The target is a DUF3168 domain-containing protein from Mycetocola.

Target sequence: MGRVEFPDSEVMVTDFLKTRVEGDAAAFVPKVIPPRFIQIMRVGGAADNRAVETVSISWTAWGKSKADASAAAQKLRSVFLNDYSAMPLVRGLTEVTGPYFDPDPDTGRARYSGQVSLRVRGKRII

Starting binder sequence: NELLKIFRKEAKRLSKELGSPLVTEKDVEKIVEKFAKYLEKLIAMGEEEYRNPKSAEILFTKYFVEQYRKLVAKKEAQ

Here is the predicted structure of the unmutated complex.
Amino acid sequence: MGRVEFPDSEVMVTDFLKTRVEGDAAAFVPKVIPPRFIQIMRVGGAADNRAVETVSISWTAWGKSKADASAAAQKLRSVFLNDYSAMPLVRGLTEVTGPYFDPDPDTGRARYSGQVSLRVRGKRII
Amino acid sequence: NELLKIFRKEAKRLSKELGSPLVTEKDVEKIVEKFAKYLEKLIAMGEEEYRNPKSAEILFTKYFVEQYRKLVAKKEAQ
């Protein structure tokens, strides 16, 4: 087995989401938060070995209201559960938790969050 | 309380992993204290699931990483 490097898991997930959900997906929250917005945050992870790491990804769906955020969260959850294999380096997904109400502590804006665990294969390098 | 001890232990682990020289131990304790108030507010709003320690721990980890990153960004902008 040659040398490997693991991808930037936040970039990998946000790129995967670009064409699959309503609203922008990003790791940083913009100063002006759109009516629908998806935040992706790596909240843990460790290499299982040289070739595979397990990463914990928190996702957050922001909406115009609690109901709107909840609907956005269920659509996002469905994308993860059904489409995760479209990420070529992802070998598996486990849902750590489904959507939970997680209003923004700073502004009170409605959002729902969840967490998935991804098994990620490293990219081969020289 | 027992949950608060768990959160402080997790905060220490996460702070080591995130590793910014801009974040002090006092900053970390402030994040934990604010989380405790946030958690109480959620329960008061009717989110009874957060009385479950496992659910509260998942929320805490997300909250801590989020607030830690915001603090780093704020300090880098100064």

Every structure and every binding outcome described here is a computer prediction; none has been measured in a laboratory.

## Trial 1: positions 14, 55 and 67

Does the variant with L to K at position 14, S to N at position 55 and Q to R at position 67 lose affinity for the target?

Result: No, it is predicted to gain affinity, and it becomes the parent. In the binder's first helix, L14 only grazes the target's V43, while K14 hydrogen-bonds to that residue's backbone. In the third helix, Q67 lightly touches the target's P105 and D106, while R67 forms a salt bridge with D106. Position 55 has no steady contact either way. Opposite charges meeting at D106 may help, but the three mutations are not separated here.

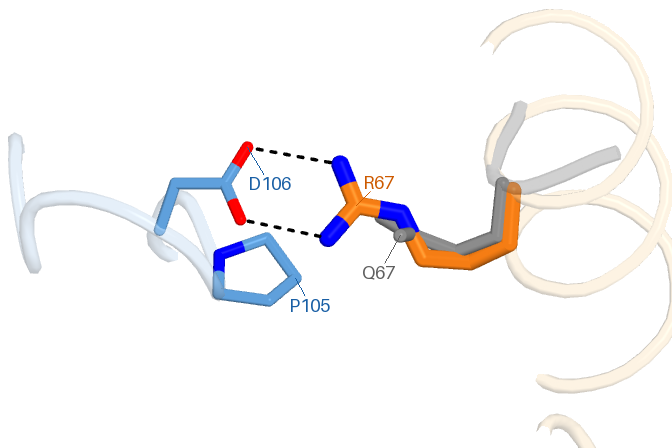
Q to R at position 67 of the binder, near the target's P105 and D106, with the old side chain in gray, the new one in orange and the target's residues in blue. These views use one predicted model apiece and draw its polar contacts as dashes; some don't hold up in repeat predictions, and the text doesn't count them.

## Trial 2: positions 7, 14 and 49

Weaker or stronger: the binder with F to Y at position 7, K to L at position 14 and E to Q at position 49?

Result: Neither; predicted binding is about the same, and the parent stays. L14 gives up K14's hydrogen bond to the backbone of the target's V43 and merely brushes that residue. Q49, in a binder loop, picks up light contact with the target's Y100 and F101, and position 7 touches nothing steadily. The lost hydrogen bond may matter little, or the other mutations may offset it.

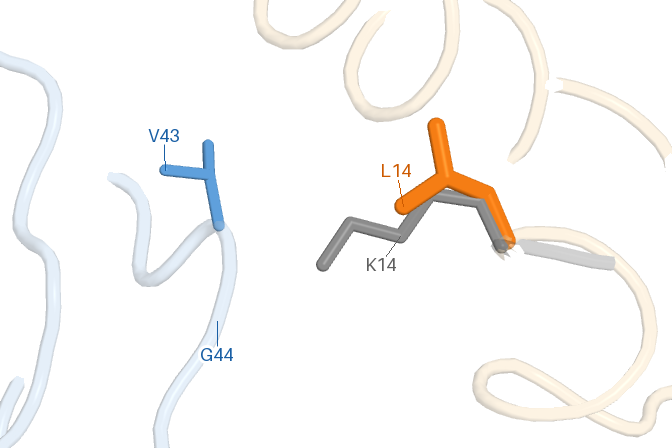
K to L at position 14 of the binder, beside the target's V43 and G44.

## Trial 3: position 67

Does the R to W variant at position 67 enhance binding of the binder to the target?

Result: No, it is predicted to reduce binding greatly, so the parent is kept. R67 makes a salt bridge with the target's D106. W67 loses it and lies against the target's P105 and D106 instead. A likely reason is that a bulky, mostly nonpolar ring suits the surroundings of an acidic residue poorly, even though it still makes contact.

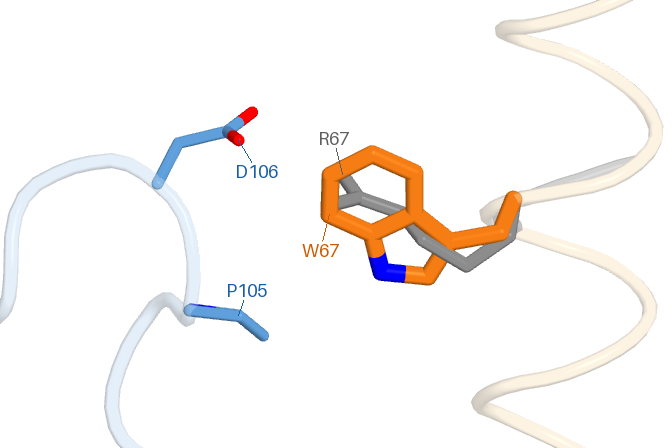
R to W at position 67 of the binder, with the target's P105 and D106.

## Trial 4: position 59

Evaluate how L to R at position 59 affects this binder compared with the parent.

Result: It probably outperforms the parent, by prediction, and replaces it. In the third helix, L59 packs against the target's Y100 and D102; R59 keeps the Y100 contact. Nearby, the binder's L42 gains contact with the target's F101, and I58 moves from T97 and Y100 to V96. Y50 no longer packs on Y100. Arginine can lie against an aromatic ring while keeping its charge near water, which may explain the gain.

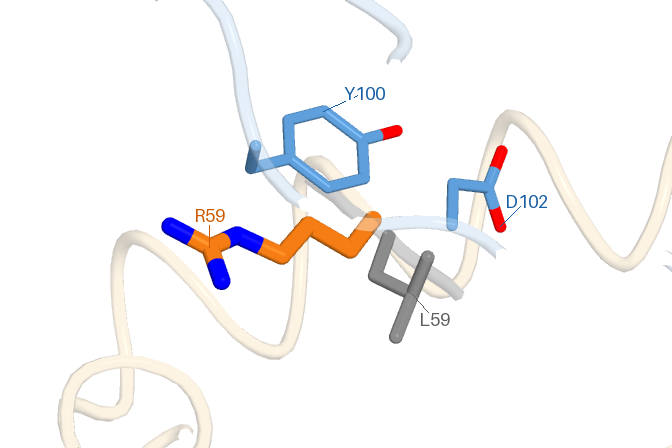
L to R at position 59 of the binder, facing the target's Y100 and D102.

## Trial 5: position 67

Does the R to Q variant at position 67 lose affinity for the target?

Result: No, affinity is predicted to be about the same, and the parent remains. R67 packs on the target's P105 and pairs with D106; Q67 only skims both. Meanwhile the binder's K70 gains a salt bridge with the target's D104. Glutamine is still polar, and K70 still supplies positive charge nearby, which may be why so little changes.

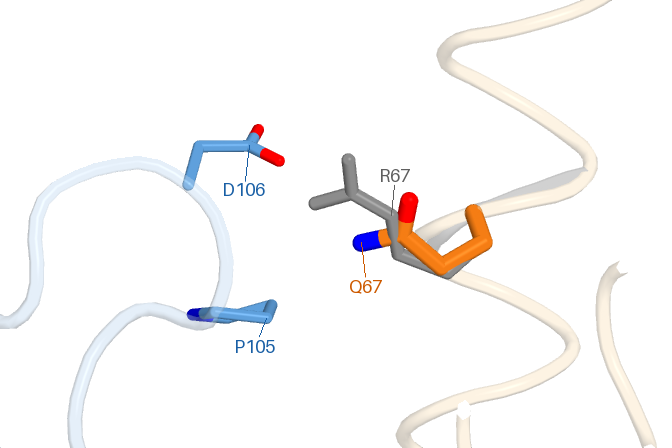
R to Q at position 67 of the binder, near the target's P105 and D106.

## Trial 6: position 63

Weaker or stronger: the binder with Y to T at position 63?

Result: Far weaker, by prediction; the parent stands. In the third helix, Y63 rests its ring on the target's P105, and T63 has no steady contact at all. The binder's L42 also loses the target's F101, and I58 loses V96. Threonine is probably too small to replace the tyrosine's broad surface against the proline.

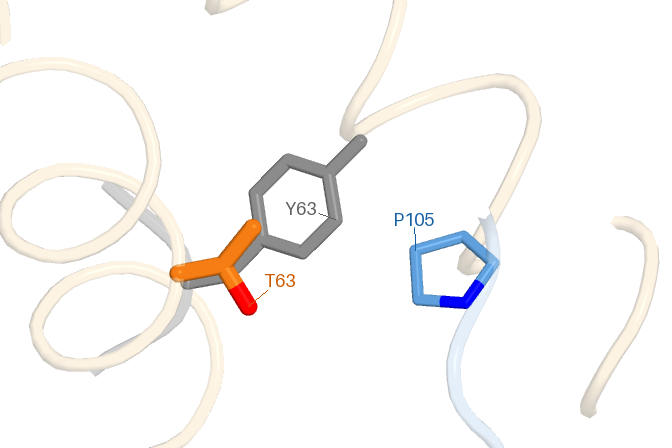
Y to T at position 63 of the binder, beside the target's P105.

## Trial 7: position 62

Does the K to Q variant at position 62 enhance binding of the binder to the target?

Result: No, it is predicted to reduce binding greatly, and the parent is unchanged. K62 forms a salt bridge with the target's D102, hydrogen-bonds to T60, and packs on M41 and S58. Q62 keeps T60 and S58 and adds hydrogen bonds to Y100 and S113, but loses M41 and the charge pairing. Those new bonds apparently do not make up for the missing positive charge. Moving that charge away from the target's R111 brings no visible benefit.

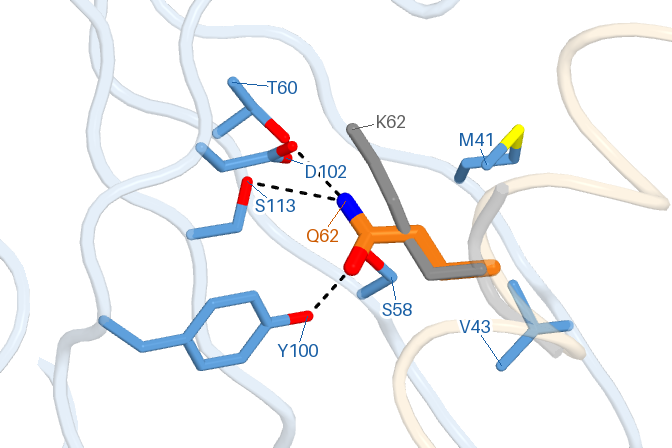
K to Q at position 62 of the binder, among the target's M41, V43, S58, T60, Y100, D102 and S113.

## Trial 8: positions 63, 65 and 66

Evaluate how Y to R at position 63, V to Y at position 65 and E to M at position 66 together affect this binder compared with the parent.

Result: It probably underperforms the parent by a wide margin, according to the prediction, and is not carried forward. In the parent, Y63 packs on the target's P105, V65 on M41 and V43, and E66 on M41 while pairing with R111. The variant has no reliable predicted placement, so its new contacts cannot be read, nor can the blame be divided.

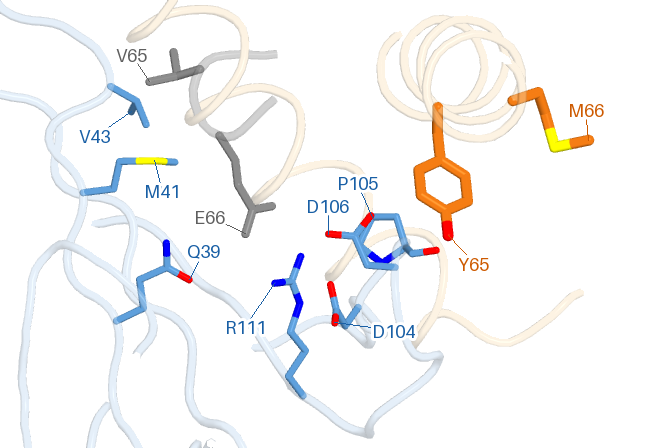
V to Y at position 65 and E to M at position 66 of the binder, laid onto the parent's pose near the target's Q39, M41, V43, D104, P105, D106 and R111.

## Trial 9: positions 17, 38 and 62

Does the variant with E to Q at position 17, Y to R at position 38 and K to V at position 62 lose affinity for the target?

Result: Yes, a large loss of affinity is predicted, and the parent stays. In the parent, E17 barely meets the target's G44, whereas Y38 packs on P103 and P105 and hydrogen-bonds to D102 and the backbone of P103. K62 pairs with D102. Valine cannot carry that charge, but the model gives no dependable pose for the variant, so the contacts cannot settle the cause.

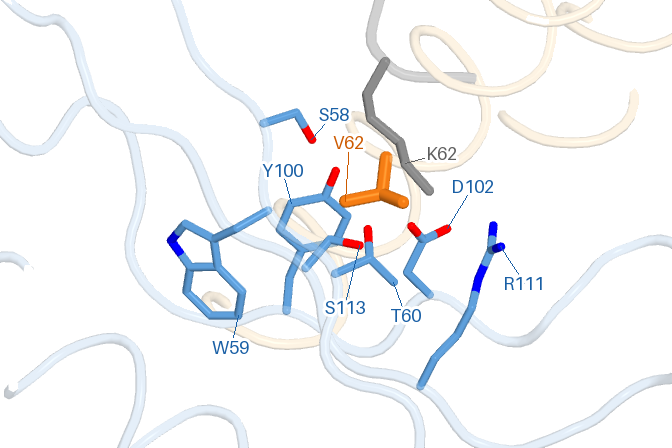
K to V at position 62 of the binder, laid onto the parent's pose near the target's S58, W59, T60, Y100, D102, R111 and S113.

## Trial 10: positions 17, 62 and 66

Weaker or stronger: the binder with E to Q at position 17, K to Q at position 62 and E to D at position 66?

Result: Far weaker, by prediction; the parent holds. Q62 again gains hydrogen bonds, here to the target's S58, Y100 and S113, but loses the salt bridge with D102. D66 swaps E66's salt bridge with the target's R111 for a hydrogen bond to Q39. The binder's Y63 also leaves P105. Losing two charge pairs probably hurts, though K62Q alone already gives a large predicted drop.

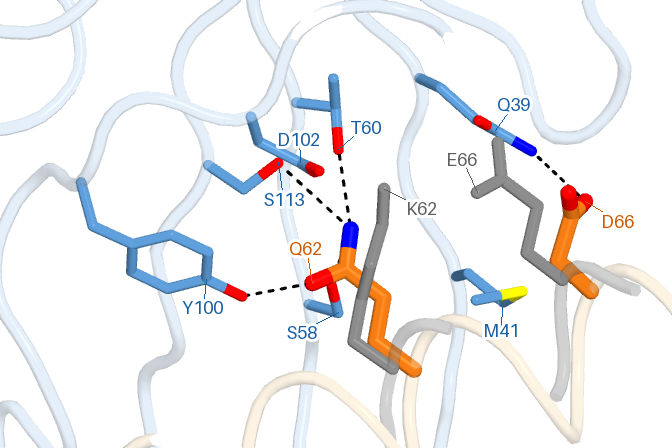
K to Q at position 62 and E to D at position 66 of the binder, with the target's Q39, M41, S58, T60, Y100, D102 and S113.

## Trial 11: position 61

Does the T to I variant at position 61 enhance binding of the binder to the target?

Result: No, predicted binding is essentially unaltered, and the parent remains. T61 and I61 both make only glancing contact with the target's V43. The extra nonpolar bulk seems to find little additional surface to cover.

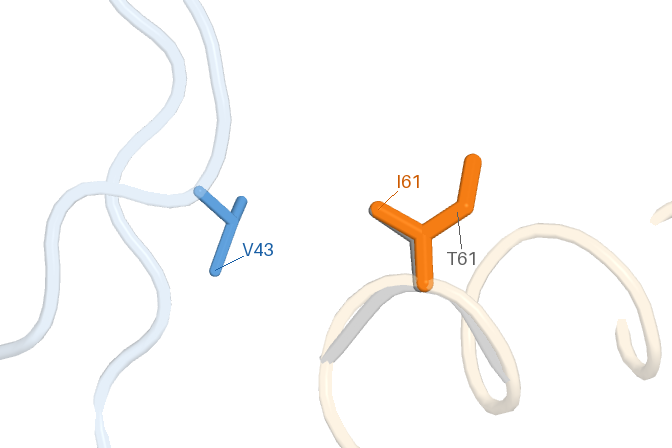
T to I at position 61 of the binder, near the target's V43.

## Trial 12: position 47

Evaluate how E to F at position 47 affects this binder compared with the parent.

Result: It probably matches the parent, by prediction, so the parent is retained. In a binder loop, E47 pairs with the target's K66 and packs on F101. F47 gives up the salt bridge but packs on both residues. Aromatic contact may roughly compensate for the lost charge pair.

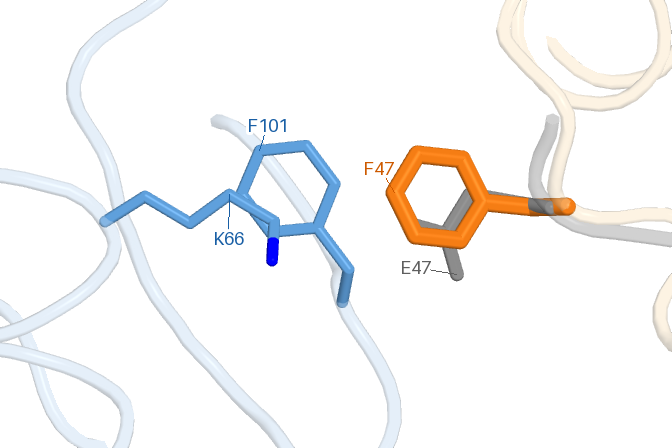
E to F at position 47 of the binder, facing the target's K66 and F101.

## Trial 13: positions 17, 50 and 65

Does the variant with E to Y at position 17, Y to R at position 50 and V to A at position 65 lose affinity for the target?

Result: Yes, affinity is predicted to fall, and the parent stays. Y17 only brushes the target's R42 and G44. R50 loses Y50's hydrogen bond to the backbone of F101, and A65 keeps M41 but not V43. The smaller alanine covers less nonpolar surface, a possible contributor, but the mutations cannot be ranked. New contacts from the binder's M45, I58 and R59 do not rescue the variant.

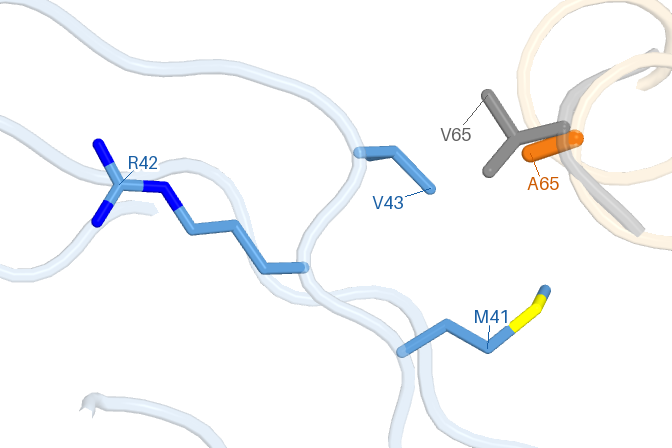
V to A at position 65 of the binder, beside the target's M41, R42 and V43.

## Trial 14: positions 62, 66 and 69

Weaker or stronger: the binder with K to F at position 62, E to H at position 66 and R to V at position 69?

Result: Far weaker, by prediction; the parent is kept. The whole binder shifts. F62 packs on the target's V96, T97, Y100 and Q115, but the salt bridges from K62 to D102, E66 to R111 and R69 to E10 all vanish. R59 gains one with D102. Losing three charge pairs is a plausible cause, with no way to apportion it.

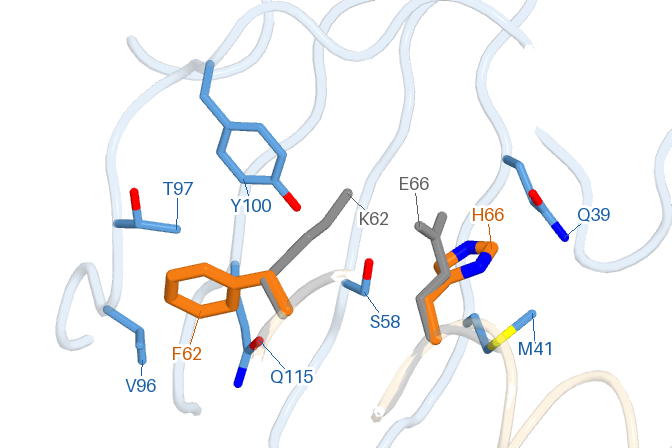
K to F at position 62 and E to H at position 66, with the old binder laid onto the new pose near the target's Q39, M41, S58, V96, T97, Y100 and Q115.

## Trial 15: position 14

Does the K to E variant at position 14 enhance binding of the binder to the target?

Result: No, it is predicted to reduce binding, and the parent is unchanged. K14's hydrogen bond to the backbone of the target's V43 disappears, leaving E14 with a faint touch. Leucine loses the same bond in trial 2 without a clear penalty, so the negative charge may be the problem, though the contacts show no direct clash.

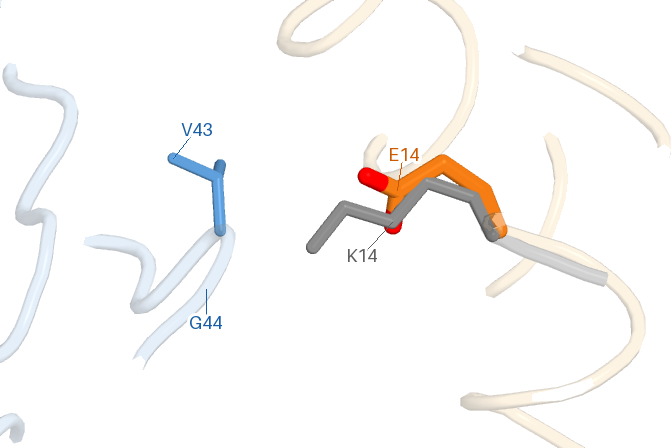
K to E at position 14 of the binder, near the target's V43 and G44.

## Trial 16: positions 38, 59 and 62

Evaluate how Y to L at position 38, R to L at position 59 and K to T at position 62 together affect this binder compared with the parent.

Result: It probably underperforms the parent by a wide margin, by prediction, and is set aside. L38 loses every steady contact Y38 had with the target's D102, P103 and P105. L59 still packs on Y100. T62 reaches only S58, giving up the salt bridge with D102. Both the tyrosine's and the lysine's links to D102 are gone, a likely but unseparated cause.

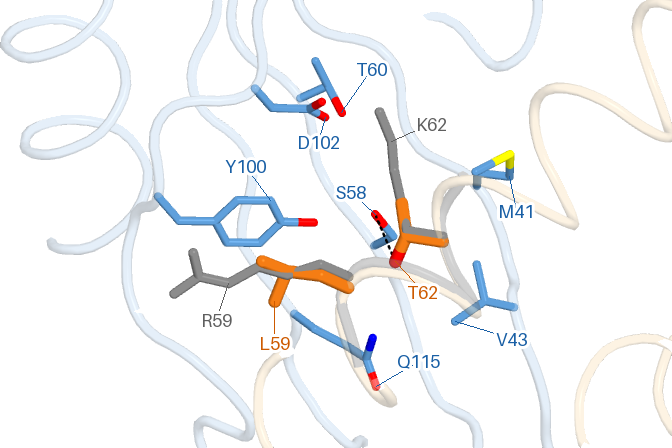
K to T at position 62 and R to L at position 59 of the binder, among the target's M41, V43, S58, T60, Y100, D102 and Q115.

## Trial 17: position 45

Does the M to N variant at position 45 lose affinity for the target?

Result: No, affinity is predicted to hold about level, and the parent stays. In the second helix, M45 scarcely reaches the target's F101, and N45 does not reach it steadily. With so little contact to lose, a small effect is unsurprising.

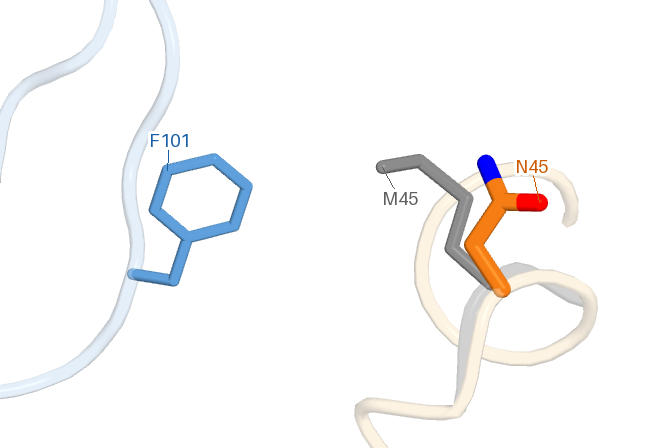
M to N at position 45 of the binder, near the target's F101.

## Trial 18: positions 50, 58 and 65

Weaker or stronger: the binder with Y to H at position 50, I to S at position 58 and V to W at position 65?

Result: Far weaker, by prediction; the parent remains. H50 loses the hydrogen bond to the backbone of the target's F101. S58 trades V96 for Y100 and Q115, and W65 trades M41 for R42 and G44 while keeping V43. The binder's K14, Y38 and L42 lose contacts too. The large tryptophan may disturb the fit, but the trial cannot isolate it.

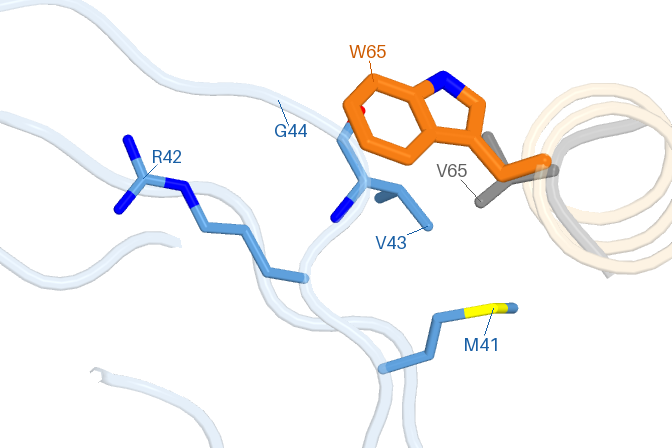
V to W at position 65 of the binder, beside the target's M41, R42, V43 and G44.

## Trial 19: positions 14, 50 and 59

Does the variant with K to W at position 14, Y to M at position 50 and R to I at position 59 enhance binding of the binder to the target?

Result: No, it is predicted to reduce binding greatly, and the parent is retained. W14 packs on the target's V43 and G44 but loses the hydrogen bond. M50 packs on Y100 but loses its bond to the backbone of F101. I59 still packs on Y100, without arginine's charge. More nonpolar contact evidently does not compensate, though which loss matters most is unclear.

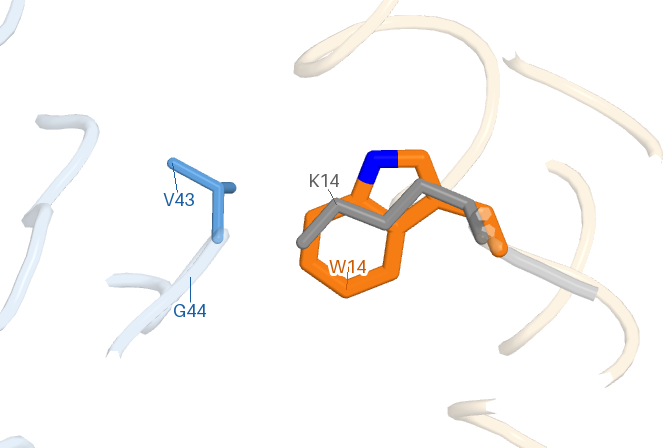
K to W at position 14 of the binder, near the target's V43 and G44.

## The best design

The overall best is the variant from trial 4, which differs from the start by K14, N55, R59 and R67. It is predicted to bind far better than the starting design.

Final binder sequence: NELLKIFRKEAKRKSKELGSPLVTEKDVEKIVEKFAKYLEKLIAMGEEEYRNPKNAEIRFTKYFVERYRKLVAKKEAQ

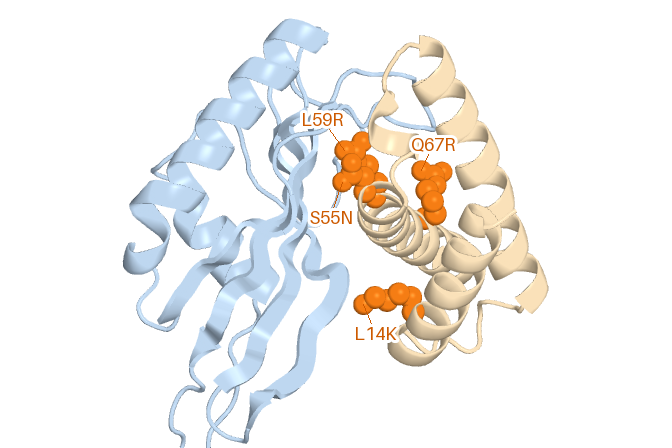
The whole final complex, with the target in pale blue, the binder in pale orange and the side chains that differ from the start as orange spheres.

## What this target wants from a binder

The predictions favor a third helix that matches the target's charges and prolines. Position 62 is the clearest case: keep lysine, which pairs with the target's D102. Glutamine alone is far worse there, even with added hydrogen bonds. At position 63, keep tyrosine against the target's P105; threonine is too small.

At position 59, arginine is favored over leucine beside the target's Y100. At position 67, near D106, arginine or glutamine serves about equally well, but tryptophan should be avoided. At position 14, lysine is a sound choice and glutamate a poor one; leucine appears tolerable, though it was tried only alongside other mutations.

Other positions carry more doubt, because they changed only in groups. It seems prudent to keep Y38 by the target's D102 and P103, Y50 at F101, V65 on M41 and V43, E66 opposite R111, and R69 opposite E10. Positions 45, 47 and 61 look more forgiving, at least for the single mutations tried.

The broad lesson is to place positive side chains near the target's acidic loop, set an aromatic ring on its proline, and be wary of exchanging a charge pair for nonpolar bulk. E47 shows that such an exchange can sometimes be neutral, so each position needs its own test.